Side-chain swaps in a nanobody designed against a Chloroflexota DUF6841 domain-containing protein

Target sequence: MNRAQIQAFLERYGQALSTGDLPAIAASWAIPALVLSETGAMAVSTAIQVESFFSQAVTWYHEQGIVATQPQLEQVTPLGERLAAVDVHWASLDKSGVEQASERAHYILHQGDDGQPRIQVALTRTA

Starting nanobody sequence: EVQLVESGGGVVQPGGSLRLSCVASRISLFSLLMAWYRQTPGNQRDWLATILSEELTNYADSVKGRFTVSRDNAKNTVYLQMNSLRPEDTALYYCRDEFGGYWGQGTLVTVSS

The site combined target strands carrying Val35, Met42, Trp90 and Glu103 with helical residues including Leu17, Phe53, Phe54, Trp60 and Tyr61. The nanobody's CDR1 lay across both, CDR2 gathered around target Met42, and CDR3 reached the target strand from Ala122 to Thr124. All structures and outcomes described here were predicted computationally, and none was measured in an experiment.

Residues were numbered sequentially along each chain, without an antibody scheme. Every swap was made in the nanobody, and each mutant was built on and compared with the reference, meaning the best design up to that point.

1. F30Y/L52V changed CDR1 Phe30, which touched target Leu17, Thr69, Trp90 and Glu103, and CDR2 Leu52, which touched target Val35 and Phe53. Predicted affinity decreased sharply, and the starting design remained the reference. No reliable binding geometry emerged, so the effects of the added hydroxyl and the shortened side chain could not be examined.

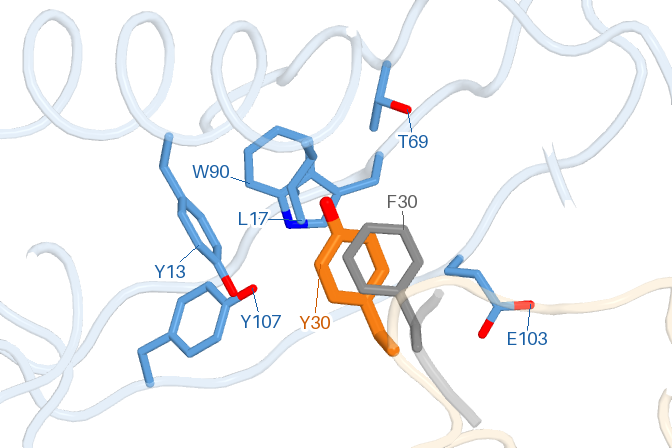
F30Y with the old side chain in gray, the new one in orange, and target residues including Leu17, Trp90 and Glu103 in blue. The close-ups each come from a single predicted structure, whose polar contacts are dashed; some don't hold up in repeat predictions, and the text doesn't count them.

2. L32R/L33F replaced two CDR1 leucines, the first lying against target Trp29, Phe53 and Phe54, the second against Val35 and Met42. The mutant was far inferior by the score and could not be placed with confidence. Burying a charge among aromatic rings was a plausible cost, although the larger Phe33 may have contributed.

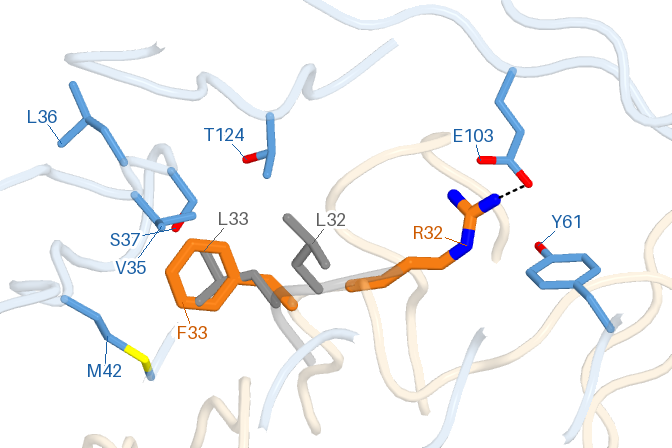
L32R/L33F near target Val35, Met42, Tyr61 and Glu103.

3. I27Y/F30P/L33F/L52A altered the binder's contacts with target Trp60 (from Ile27), Trp90 (Phe30), Met42 (Leu33) and Phe53 (Leu52). A large decrease in predicted affinity followed. The modelled complex was uncertain; proline may have distorted CDR1, and alanine offered little surface for packing.

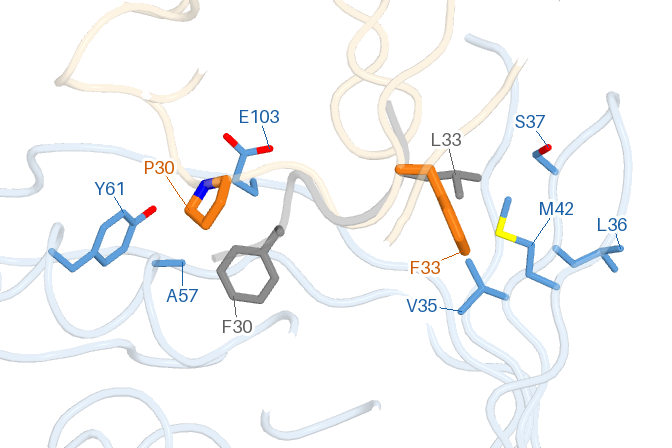
F30P and L33F overlaid on the reference pose, with target Val35, Met42 and Tyr61.

4. F30Y/L32D/L33N/L56G changed three CDR1 residues that together covered target Trp90, Phe53 and Val35, plus CDR2 Leu56, which grazed target Met42, Ala43 and Gln49. By the score, this mutant was much inferior. It had no dependable pose, possibly because aspartate and asparagine were costly to strip of water against a nonpolar surface.

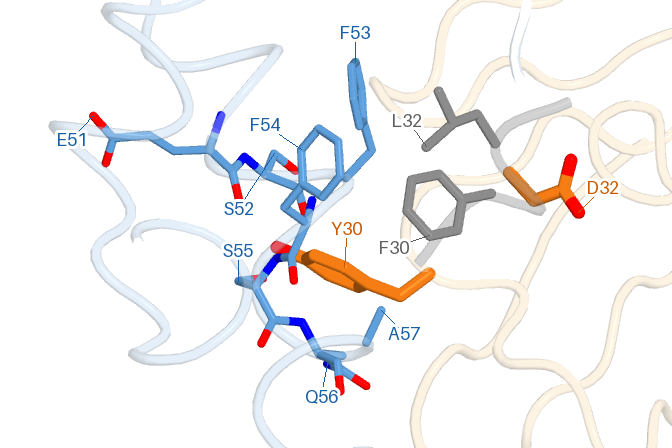
F30Y and L32D overlaid on the reference pose, beside target Glu51 through Ala57.

5. I51V/L52I involved CDR2 Ile51, which brushed target Met42, and Leu52, which rested on target Val35 and Phe53. Predicted affinity was essentially unchanged, and the reference was kept. Ile52 held target Val35 and exchanged Phe53 for Met42, Val51 made no lasting contact, and binder Leu29 lost its backbone hydrogen bond to target Tyr61. A nonpolar side chain of equal size apparently sufficed at position 52.

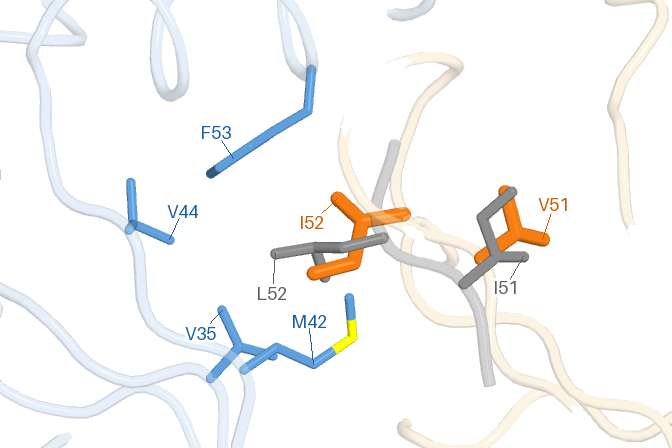
I51V/L52I with target Val35, Met42, Val44 and Phe53.

6. In L29I/L33R, the original Leu29 lay among target Leu17, Ala57, Val58 and Tyr61, while Leu33 met target Val35 and Met42. Predicted affinity decreased greatly, and no convincing complex formed. Arginine probably suited that nonpolar patch poorly, though its effect was not separated from that of Ile29.

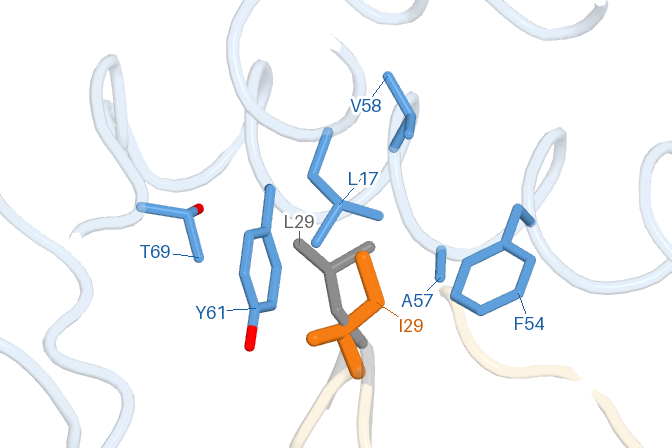
L29I among target Leu17, Ala57, Val58 and Tyr61.

7. L56W/T57L enlarged two CDR2 residues that made only glancing contact near target Met42. The result was far inferior by the score, with no trustworthy pose. The faint original contacts did not explain so large a loss.

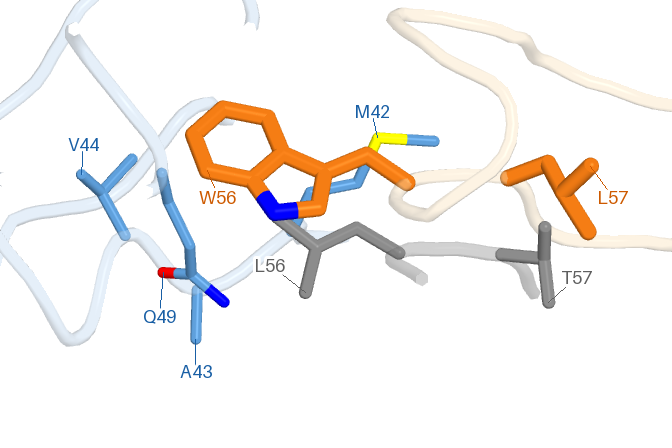
L56W/T57L beside target Met42, Ala43, Val44 and Gln49.

8. I51V/L56W/N58R/F99V changed the peripheral Ile51 and Leu56 along with Asn58, which hydrogen-bonded to the target Ala41 backbone, and CDR3 Phe99, which covered target Val35 and Ala122 to Thr124. Predicted affinity decreased steeply. The binding mode was unresolved; valine may have been too small to replace the ring, but Trp56 had also appeared in the preceding loss.

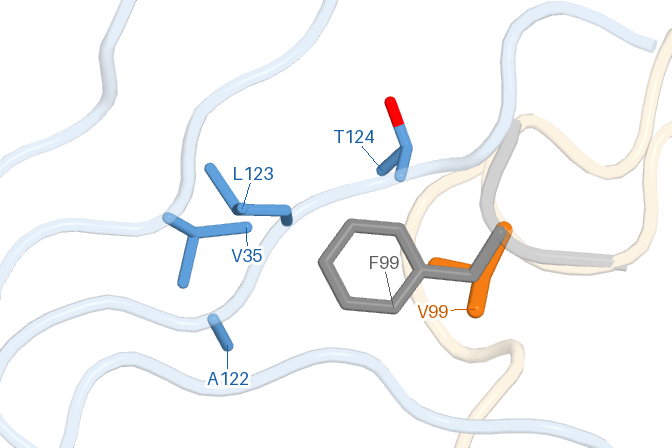
F99V facing target Val35, Ala122, Leu123 and Thr124.

9. L32F/N58K replaced Leu32, adjacent to target Trp29, Phe53 and Phe54, and Asn58, which engaged target Ala41 and Met42. Predicted affinity increased, and the mutant became the reference. Phe32 kept the same aromatic partners, while Lys58 hydrogen-bonded to the target Thr39 backbone. Target Thr69 passed from binder Phe30 to Leu29, and binder Leu33 left target Met42. Either ring-to-ring packing or the longer reach of lysine could have supplied the gain.

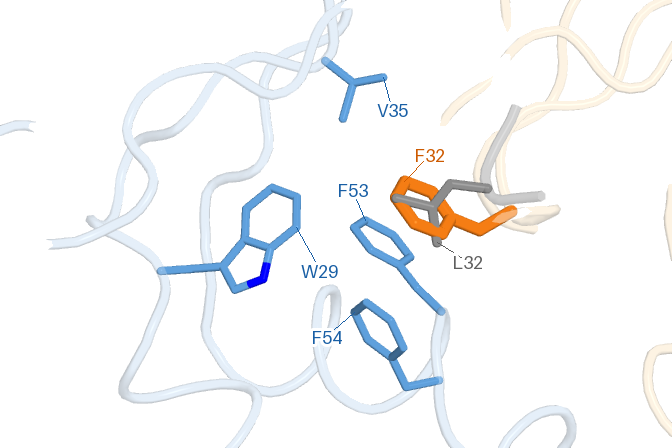
L32F with target Trp29, Val35, Phe53 and Phe54.

10. S28N/F30Y/T50S/L56Q changed Ser28, hydrogen-bonded to target Glu103; Phe30, against target Trp90 and Glu103; Thr50, against target Met42; and Leu56, now against target Gln49. The mutant proved far inferior by the score. Asn28 preserved the hydrogen bond, Tyr30 added target Leu17, and Gln56 bonded to target Gln49 and the Ala43 backbone. However, Ser50 scarcely reached Met42, and binder Leu29 lost target Thr69. The new polar bonds may not have repaid the lost packing or the burial of polar groups.

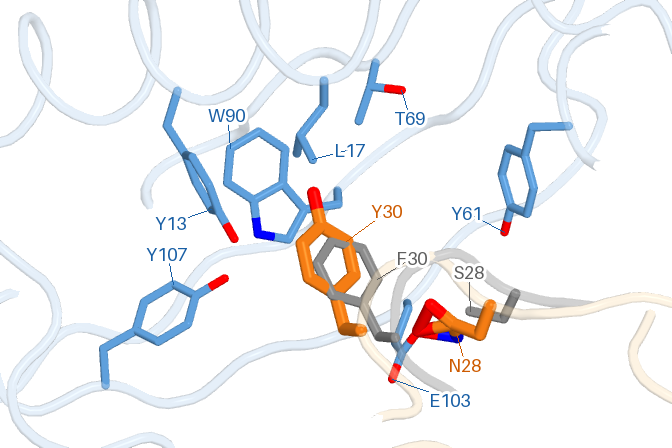
S28N and F30Y near target Leu17, Tyr61, Trp90 and Glu103.

11. I27L/S28K/L29D/F30A rewrote a CDR1 stretch that contacted target Trp60 (from Ile27), Glu103 (Ser28), Leu17 and Tyr61 (Leu29), and Trp90 (Phe30). Predicted affinity decreased by a wide margin, and the nanobody's placement became uncertain. A carboxylate in the largely nonpolar surroundings of position 29 was one likely liability.

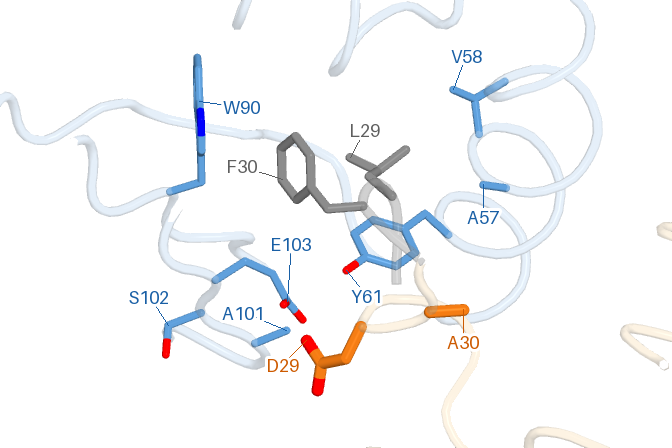
L29D and F30A overlaid on the reference pose, with target Tyr61, Trp90 and Glu103.

12. L52V/T57Q shortened Leu52, which bridged target Val35, Met42 and Phe53, and replaced Thr57, which skimmed Met42. It was greatly inferior by the score. Val52 no longer reached target Val35, whereas Gln57 stayed marginal. Together with the tolerance of isoleucine, this suggested that position 52 needed more bulk than valine provided, although neither swap was tested alone.

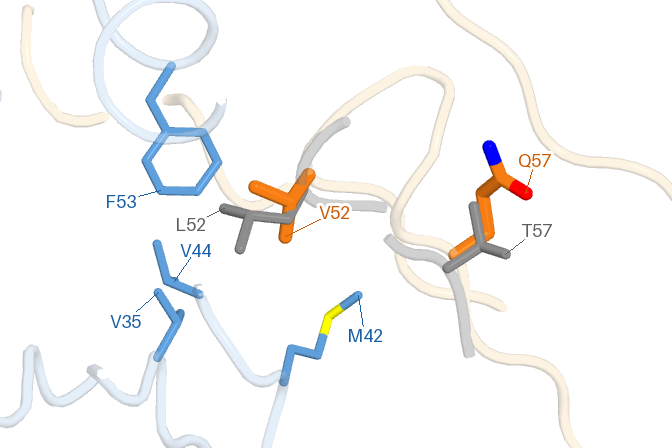
L52V/T57Q with target Val35, Met42, Val44 and Phe53.

13. L33H/F99W changed two residues that shared target Val35, with Phe99 also spanning target Ala122 to Thr124. The mutant was superior by the score, and both swaps entered the reference. His33 retained Val35. Trp99 hydrogen-bonded to the target Arg104 backbone and lay against Ala105, Ala122 and Leu123. Binder Phe30 gained target Ala105 and Lys58 gained target Met42, while Leu29 lost target Ala57, Val58 and Thr69. The indole's broad face and NH donor plausibly suited these strands, but His33 may have shared the credit.

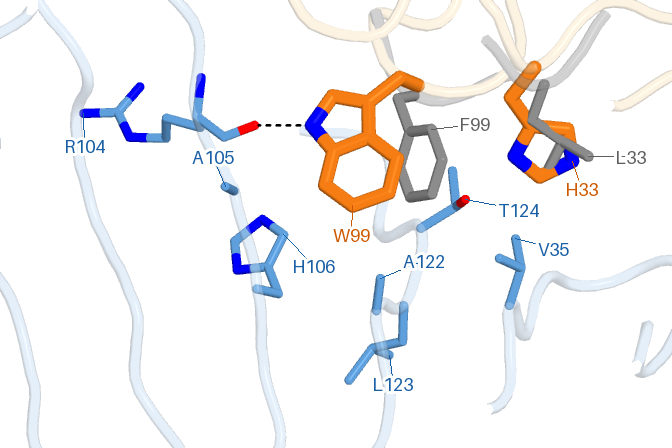
L33H/F99W with target Val35, Arg104, Ala105 and Ala122.

14. F30L/S53T replaced Phe30, then touching target Phe54, Trp90, Glu103 and Ala105, and CDR2 Ser53, in slight contact with target Ser52 and Phe53. Predicted affinity decreased markedly, leaving no reliable complex. Loss of the ring in this loop context, or crowding of the target helix by threonine, could have been responsible.

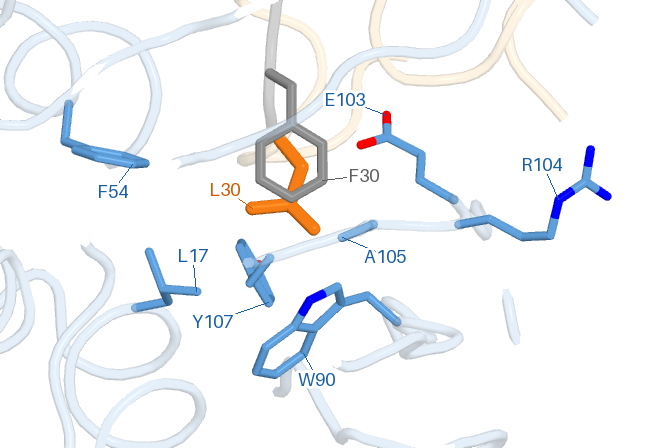
F30L among target Phe54, Trp90, Glu103 and Ala105.

15. I27T/T50I/L56F/K58R altered Ile27, on target Gln56, Ala57 and Trp60, and three CDR2 residues that collectively touched target Thr39, Met42, Gln49 and Phase53-adjacent helix surface. The combination was far inferior by the score and lacked a credible pose. Reduced nonpolar contact at position 27 and added bulk in CDR2 were both possible causes.

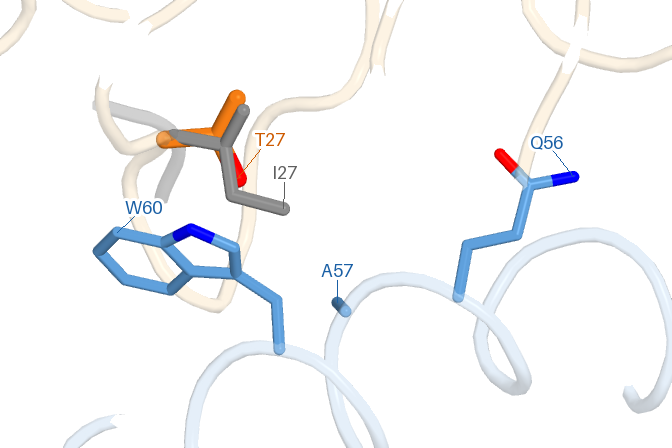
I27T beside target Gln56, Ala57 and Trp60.

16. L29K/S31G changed Leu29, against target Leu17 and Tyr61, and Ser31, which had no persistent partner. Predicted affinity decreased, though less than in the earlier losses. Lys29 kept target Tyr61, hydrogen-bonded to Thr69 and bonded through its backbone to Glu103, while Gly31 grazed target Phe53 and Phe54. Binder Arg26 gained a salt bridge to target Glu103, and Ile27 and Ser28 gained hydrogen bonds, but Phe30 lost target Ala105 and Phe32 lost target Phe53. The cost of partly burying lysine may have outweighed the new bonds.

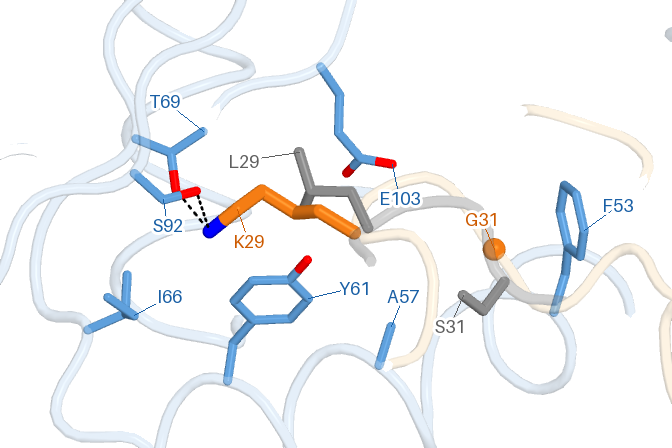
L29K/S31G with target Phe53, Tyr61, Thr69 and Glu103.

17. L29P/T57M/K58Q/R96S replaced Leu29, still on target Leu17 and Tyr61, and Lys58, on target Thr39 and Met42, as well as Thr57 and CDR3 Arg96, which made little or no contact. The decrease in predicted affinity was large. No pose was well defined, perhaps because proline constrained the CDR1 backbone, although the other swaps could not be excluded.

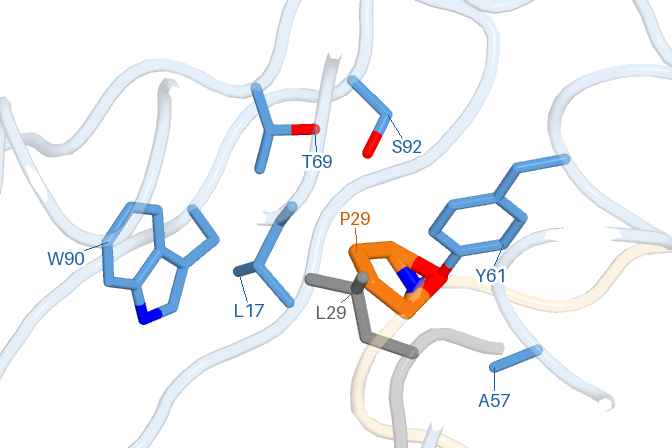
L29P near target Leu17, Tyr61, Thr69 and Trp90.

18. F30L/S31G/L56I/G100S changed Phe30, beside target Phe54, Trp90, Glu103 and Ala105; Leu56, on target Gln49 and Phe53; and Ser31 and Gly100, which lacked stable partners. Predicted affinity increased, and all four swaps were retained. Leu30 touched target Ala105, Gly31 brushed target Phe53 and Phe54, Ile56 met target Met42, Val44 and Gln49, and Ser100 remained unengaged. Binder Ser28 and the Leu29 backbone hydrogen-bonded to target Glu103, although Leu29 left target Leu17. Binder Phe32 traded packing against target Phe53 for a hydrogen bond between their backbones. Similar Glu103 bonds had accompanied Gly31 in mutant 16, so glycine may have let CDR1 rearrange and accommodate Leu30, which had fared poorly in mutant 14.

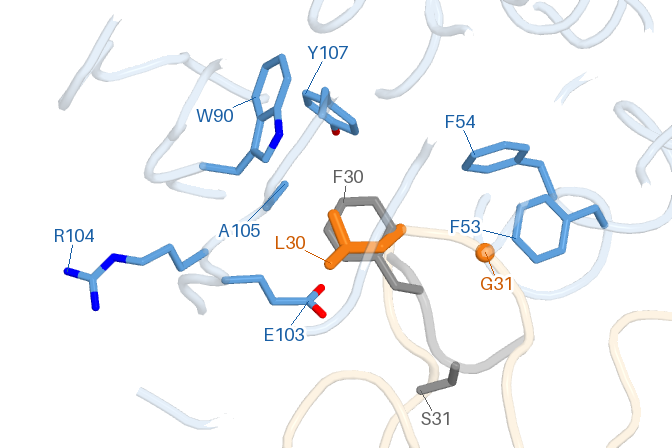
F30L and S31G with target Phe53, Phe54, Glu103 and Ala105.

Mutant 18 was the best design overall and was far superior to the start by the score, with a confidently predicted interface. It carried F30L/S31G/L32F/L33H/L56I/N58K/F99W/G100S.

Final nanobody sequence: EVQLVESGGGVVQPGGSLRLSCVASRISLLGFHMAWYRQTPGNQRDWLATILSEEITKYADSVKGRFTVSRDNAKNTVYLQMNSLRPEDTALYYCRDEWSGYWGQGTLVTVSS

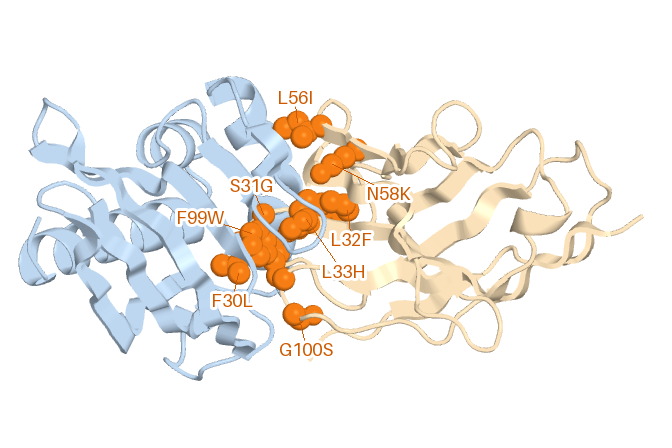
The final complex, with the target in pale blue, the nanobody in pale orange and the side chains that differ from the start as orange spheres.

Against this target, the predictions favored a largely nonpolar interface edged by hydrogen bonds. In CDR1, this meant Ile27 on target Trp60, Leu29 between target Tyr61 and Trp90, an aromatic residue at position 32 beside the target helix, and leucine or histidine at position 33 over target Val35. Binder Arg26 and Ser28 supplied polar partners for target Glu103, and Leu30 was favored only in a combination that included Gly31. In CDR2, the preferred residues were Thr50 and medium-sized aliphatic side chains at positions 52 and 56 around target Met42, with Lys58 reaching the target Thr39 backbone. CDR3 position 99 favored a large aromatic ring; in the final model, Trp99 covered target Val35, Ala122 and Thr124 without its earlier hydrogen bond.

The predictions disfavored mutants with charged residues at binder positions 29, 32 or 33, proline at 29 or 30, tyrosine at 30, smaller side chains at 52 or 99, or aromatic bulk at 56. Extra hydrogen bonds did not by themselves ensure higher predicted affinity. Because every mutant carried several swaps, these preferences applied most securely to the combinations in which they arose.